Mutating an antibody Fv against a CDGSH-type zinc-finger protein

The target is a CDGSH-type zinc-finger protein from Mucilaginibacter.

Target sequence: MEKTRLTINNNGSVKVDGDFEIVDAQGNVYGLQGRTVLSICRCGLSANKPFCDGSHKGHFEHDAIAFDLPPKKV

Starting Fv, numbered sequentially along each chain: VH: DVQLQESGPSLVKPSQTLSLTCSVTGDSVTRDAWSWIRKFPGNRLEYMGYVSVKGGTLYNPSLKSRISITRDTSKNQYYLDLNSVTTEDTATYYCANILLDYWGQGTLVTVSA VL: DIVLTQSPATLSVTPGNSVSLSCRASQSVTDEFHWYQQKSHESPRLLIKYLDTRASGIPSRFRGRGRGTRFRLSINSVETEDFGMYFCQQSDSDVYTFGGGTKLEIK

The predicted pose of the binder on its target:
Amino acid sequence: MEKTRLTINNNGSVKVDGDFEIVDAQGNVYGLQGRTVLSICRCGLSANKPFCDGSHKGHFEHDAIAFDLPPKKV
Amino acid sequence: DVQLQESGPSLVKPSQTLSLTCSVTGDSVTRDAWSWIRKFPGNRLEYMGYVSVKGGTLYNPSLKSRISITRDTSKNQYYLDLNSVTTEDTATYYCANILLDYWGQGTLVTVSA
Amino acid sequence: DIVLTQSPATLSVTPGNSVSLSCRASQSVTDEFHWYQQKSHESPRLLIKYLDTRASGIPSRFRGRGRGTRFRLSINSVETEDFGMYFCQQSDSDVYTFGGGTKLEIK
């Protein structure tokens, strides 16, 4: 079973690729129209939130380099 | 309407720096991000990079050590500098906005001894 | 990098007939997939943005479709002004890439 992959793009969106649902805070499901790959906005500028519409292009800067979260304190 | 116009030399010698200017009219160069694209002989297009609204840059990794994209807000222009050129850099160079819906007319640059 | 492979390289057609151009991606692409036309001595022109949305002023005979790794541009009833190069392009990754192009020419 392959994991759904979330890719954090430089200066951009979160690319979600796999088998997933997206729900709002009340648990209602967004209609994905058969999509198995899509983009979630990180910039706050999209007119189609939470989905990316290209508004971040050139307006959002982040050099996304993976790192380890700190160990949990017990 | 946004209009873009490339300018610069049409002939550059190997090992020199290729320097081009894009003049932007109809919008401020600070209100969008601006791209350079080139088309090689044989119709292959290559995205080279952009300068962002805040002045940051993103470059194609294949060009990273040789490319610089800058802008001058007082002239409403942005620039391409490509160092250490070879004949493989012969191409038509285009400026465009980040969404690639506004393009300049293109300028052919030949790299030849 | 996401490699875009266009086929066929050349497509000969009599005006009035319909054609379909293909583009295949080396990995899945979101809706950030676009089509451009370039005629001789002109700059590229955006035709279809975000899979299936025609750019301003583009006739309805141009239609885009696809998802994932497989995309097509259809031109119904080709007109003489449609001859030229067609490129697919993705803006899904940090580095935008273009397909190698399909030349649409008169038969």

All structures and binding effects here are computed predictions, not measurements.

The first mutant pairs VL S28R with VL S93N, and its predicted binding outlook is positive. In CDR-L1, S28 lies against target V37 and hydrogen-bonds through its backbone to target K15. Arginine keeps both contacts and reaches further, adding a salt bridge to target D17 and a hydrogen bond to target T36. N93 only grazes target N9, so arginine probably contributes more, though neither is tested alone. This mutant becomes the template, the design that receives further mutations.

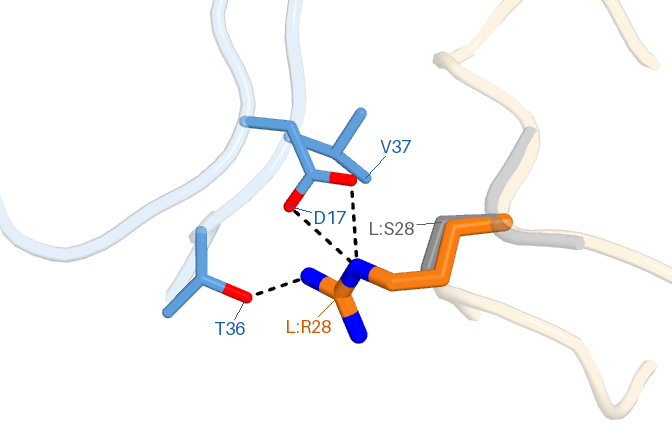
VL S28R with target D17, T36 and V37, showing the old side chain in gray, the new in orange and the target's residues in blue. These views use one predicted model apiece and draw its polar contacts as dashes; some don't hold up in repeat predictions, and the text doesn't count them.

The predicted outcome of VL S91A with VL Y96R is a large loss of binding. In CDR-L3, the S91 backbone hydrogen-bonds to target K57, which Y96 brushes. The mutant cannot be placed reliably, but an arginine near that lysine plausibly repels it. The template stays.

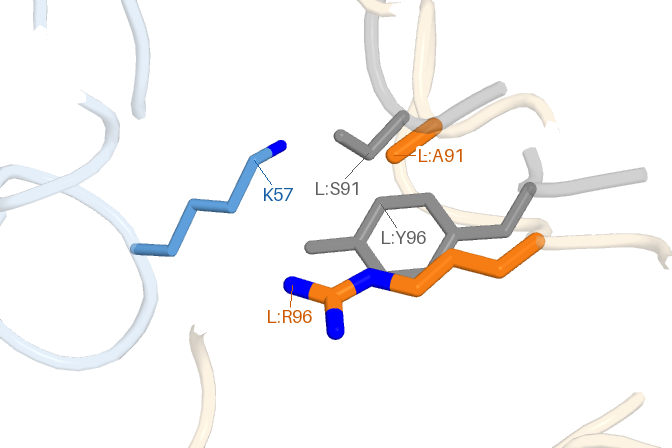
VL S91A and Y96R beside target K57.

With VL E32Y and VL Y96K, the Fv is expected to bind more loosely. E32 in CDR-L1 forms a salt bridge with target K57. No dependable pose emerges, though removing an acid and adding a base near this lysine seems a poor match. Neither mutation is kept.

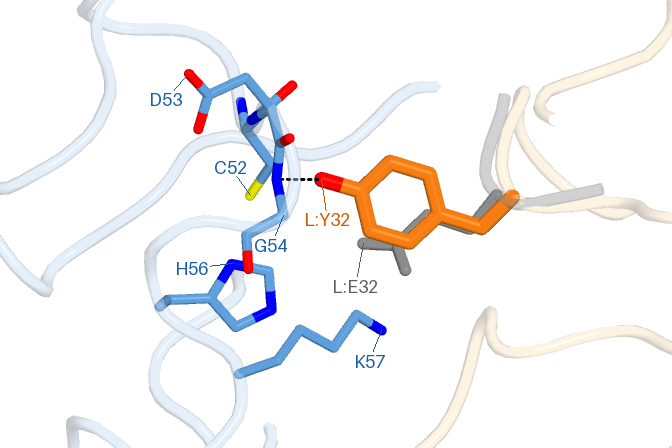
VL E32Y with target D53, G54, H56 and K57.

The model suggests that VL T30S with VL N93F lowers affinity. T30 rests against target K15, V37 and L38. Serine, one methyl group smaller, loses the K15 contact and gains a hydrogen bond to target S39, while F93 merely skims K15. Lost packing or a poorly buried phenylalanine may outweigh the new contacts, and the template stands.

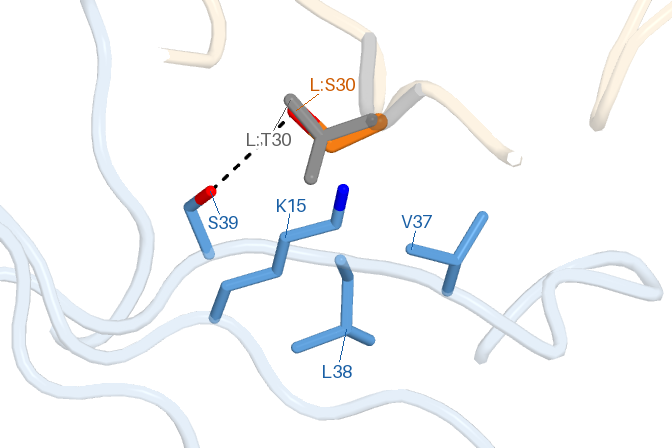
VL T30S among target K15, V37, L38 and S39.

The bottom line on VH Y50G with VH S52H is that predicted binding is about the same. In CDR-H2, glycine gives up the tyrosine's faint contacts with target N11 and G58. Histidine preserves the serine's hydrogen bond to target E61 and adds packing against N11 and E61, perhaps compensating. The pair is not adopted.

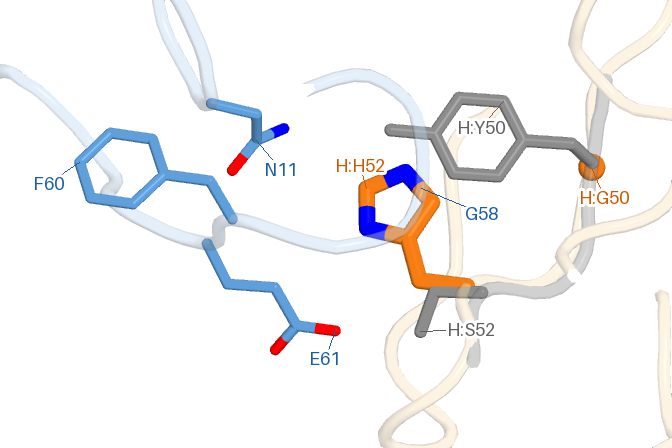
VH S52H and Y50G with target N11, G58, F60 and E61.

For VH L58Y with VH L99K, the computed binding outlook is positive. L58 brushes target N11, whereas Y58 finds no steady partner. In CDR-H3, L99 grazes target G54 and K57, and K99 only G54. These contacts do not explain the gain. Both mutations enter the template.

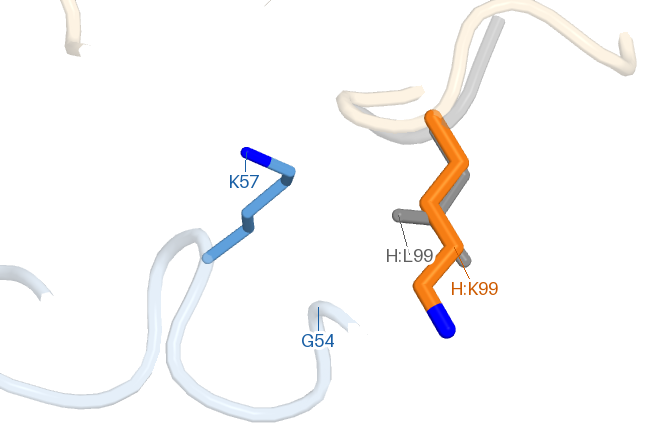
VH L99K near target G54 and K57.

The modelled outcome of VH S52Q with VH K99N is a loss of binding. Glutamine lies against target G58 and E61 but lacks the serine's hydrogen bond to E61, a possible cause. N99 makes only glancing contact with target K57. Both are dropped.

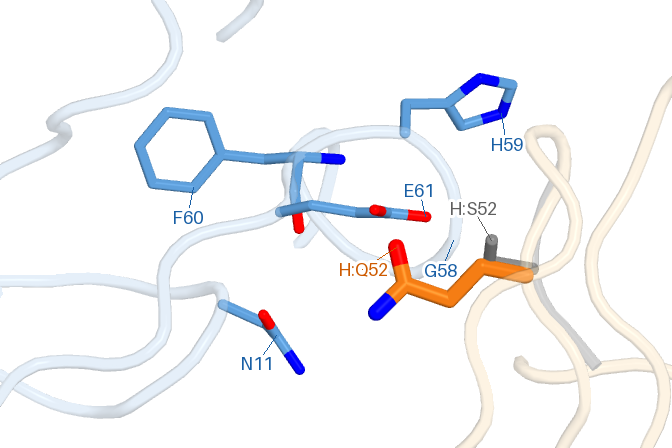
VH S52Q with target N11, G58, H59 and E61.

Given VH S52R, VL D31Y and VL S91G, the Fv is predicted to bind far more loosely. The mutations remove the serine that bonds to target E61 and the aspartate that pairs with target R35, and may loosen the backbone facing target K57. Without a trustworthy pose, the causes remain uncertain. The template is unchanged.

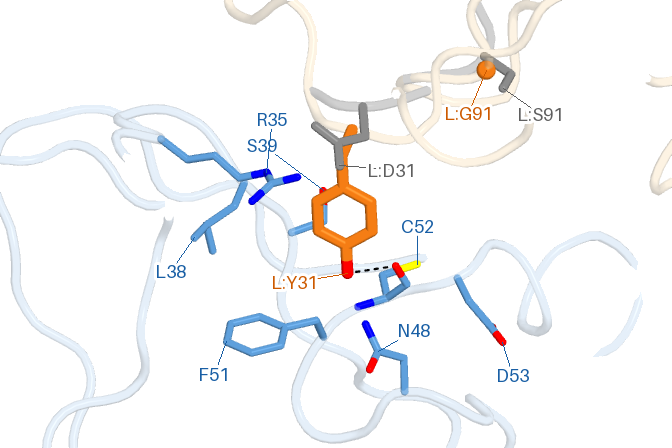
VL D31Y and S91G with target residues including R35, L38 and D53.

The model suggests that VH K54R with VL N93S leaves affinity much lower. K54 only grazes target E61, N93 only grazes target N9, and the mutant has no reliable placement. Such light contacts do not account for the drop, especially as S93 is the starting residue. Neither is retained.

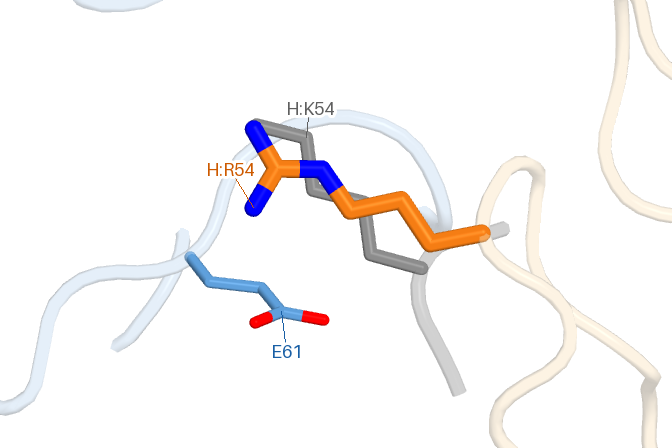
VH K54R beside target E61.

The bottom line on VH Y50E with VH G56E is much poorer predicted binding. Y50 sits near target N11 and G58, and G56 near target E61. The new arrangement is uncertain, but two added acids could repel E61. The template holds.

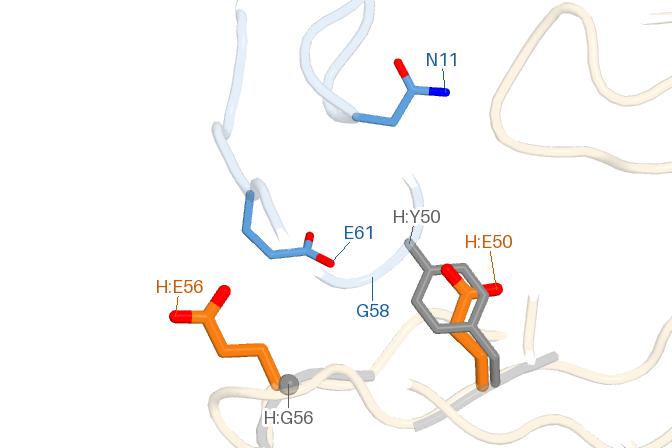
VH G56E and Y50E with target N11, G58 and E61.

For VH Y50T with VL D92I, the predicted binding outlook is strongly negative. Y50 touches the target lightly, whereas D92 makes a salt bridge to target K15 and a backbone hydrogen bond to target N9. Isoleucine cannot pair with lysine, a plausible cost, although no convincing pose supports this. The pair is discarded.

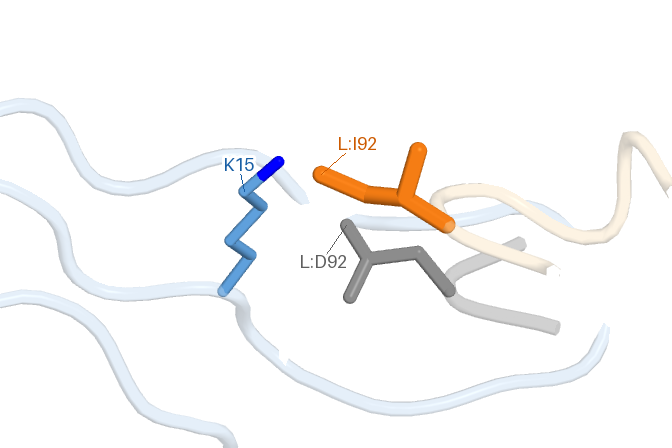
VL D92I near target K15, with the mutant laid onto the template's pose.

The expected outcome of VL T30V with VL Y50L is a large loss of binding. T30 contacts target K15 and L38, while Y50 in CDR-L2 leans on target D53 and hydrogen-bonds to its backbone. Both replacements remove a hydroxyl, which may matter on this polar surface, but their contacts cannot be assigned. The template stays.

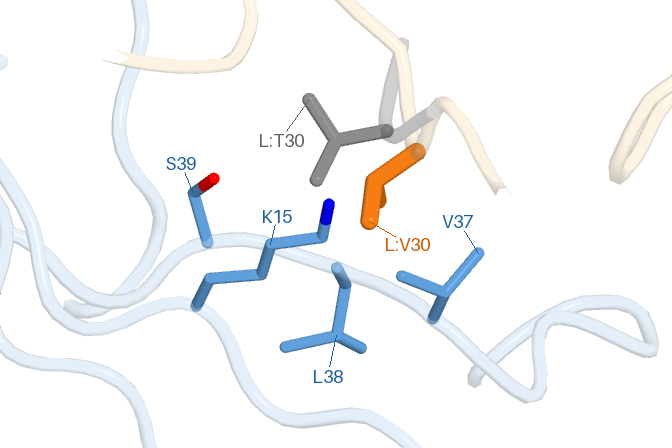
VL T30V, laid onto the template's pose, with target K15, V37, L38 and S39.

With VH Y50V and VH S52T, the modelled Fv binds more loosely. Threonine reproduces the serine's contacts with target G58 and E61, while valine loses the tyrosine's light touch on target N11 and G58. The missing ring is the likelier cost. Neither mutation goes forward.

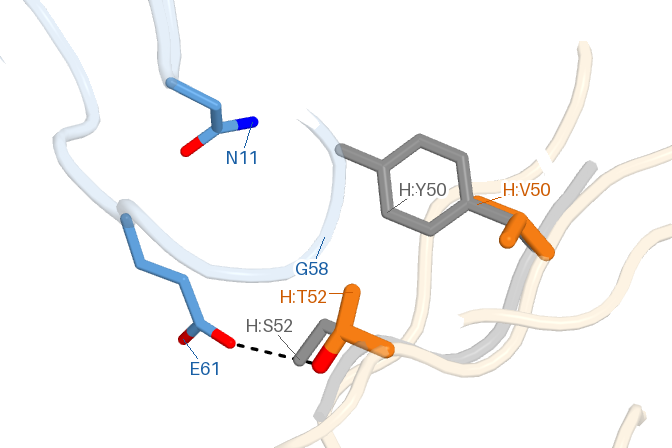
VH S52T and Y50V with target N11, G58 and E61.

The model suggests that VH A33G with VL E32D raises affinity. Glycine in CDR-H1 reduces contact with target G58, and the shorter acid keeps the salt bridge to target K57, although the VL S91 backbone bond to K57 disappears. Smaller side chains might ease the fit, but no new contact explains the gain. This mutant becomes the template.

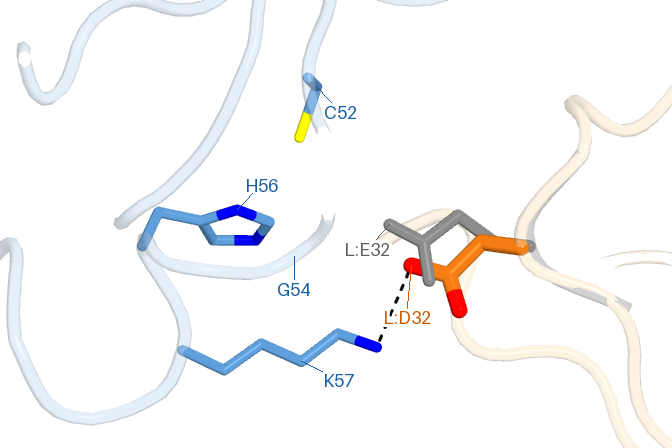
VL E32D with target C52, G54, H56 and K57.

The bottom line on VH S52T, G56S and T57A is improved predicted binding. T52 keeps the hydrogen bond to target E61 and now packs against it too. S56 adds a bond to E61, which glycine only brushed, while position 57 stays out of contact. Nearby, VH Y58 now bonds to E61 and rests on target N11. Hydroxyls gathered around a carboxylate offer a likely explanation, and all three mutations are kept.

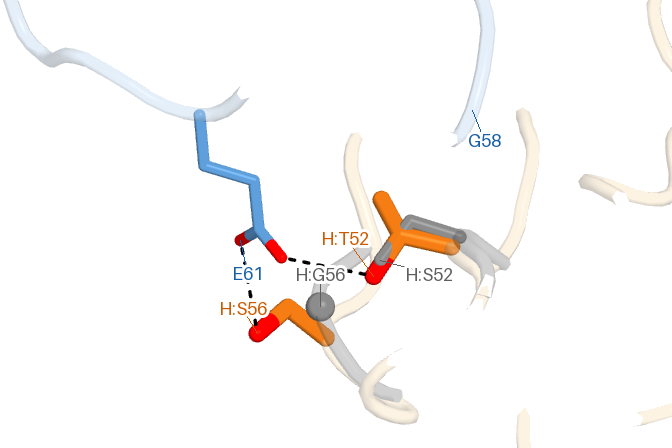
VH S52T and G56S with target G58 and E61.

For VH V53E, Y58S and K99L, the computed binding outlook is negative. E53 keeps the valine's backbone bond to target G58 and gains a hydrogen bond to target H59, but loses packing against G58. S58 gives up the tyrosine's hold on target E61, and VH R31 loses its backbone bond to H59. These losses apparently outweigh L99 settling against target K57, so the template stands.

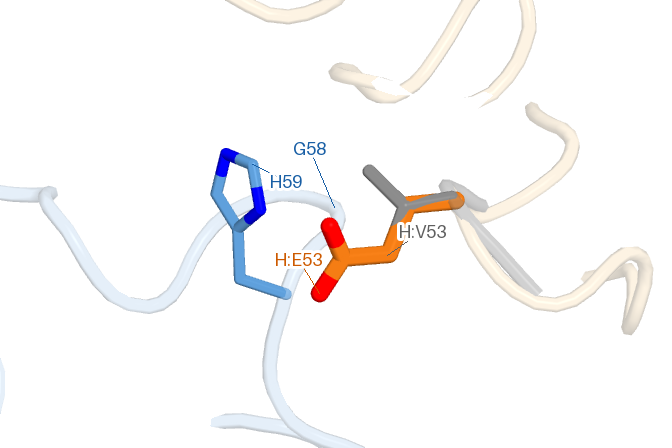
VH V53E beside target G58 and H59.

The best design carries VH A33G, S52T, G56S, T57A, L58Y and L99K with VL S28R, E32D and S93N, and is predicted to bind far better than the starting Fv.

Final sequence: VH: DVQLQESGPSLVKPSQTLSLTCSVTGDSVTRDGWSWIRKFPGNRLEYMGYVTVKGSAYYNPSLKSRISITRDTSKNQYYLDLNSVTTEDTATYYCANIKLDYWGQGTLVTVSA VL: DIVLTQSPATLSVTPGNSVSLSCRASQRVTDDFHWYQQKSHESPRLLIKYLDTRASGIPSRFRGRGRGTRFRLSINSVETEDFGMYFCQQSDNDVYTFGGGTKLEIK

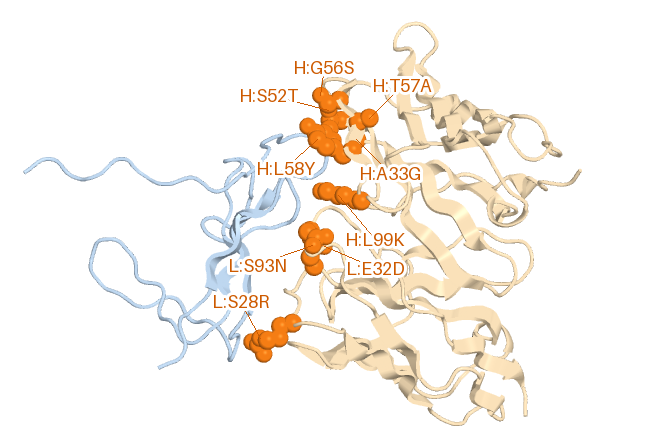
The final complex, with the target pale blue, the binder pale orange and side chains that differ from the start as orange spheres.

For this target, the predictions favor charge pairing through VL: acids at 31, 32 and 92 facing target R35, K57 and K15, respectively, and arginine at 28 reaching target D17. They also favor keeping VL T30 against target K15 and L38, and VL Y50 against target D53. In VH, they favor hydroxyl-bearing side chains at 52, 56 and 58 around target E61, valine at 53 against target G58 and H59, and tyrosine at 50 near target N11. VH I98, never varied, supplies nonpolar packing against target K57.

Because the mutations come in groups, these individual preferences are inferences. The predictions argue against bases at VL 96 near target K57, added acids in CDR-H2 near target E61, uncharged replacements for the VL salt-bridge acids, and side chains at VH 52 that give up the hydrogen bond to E61.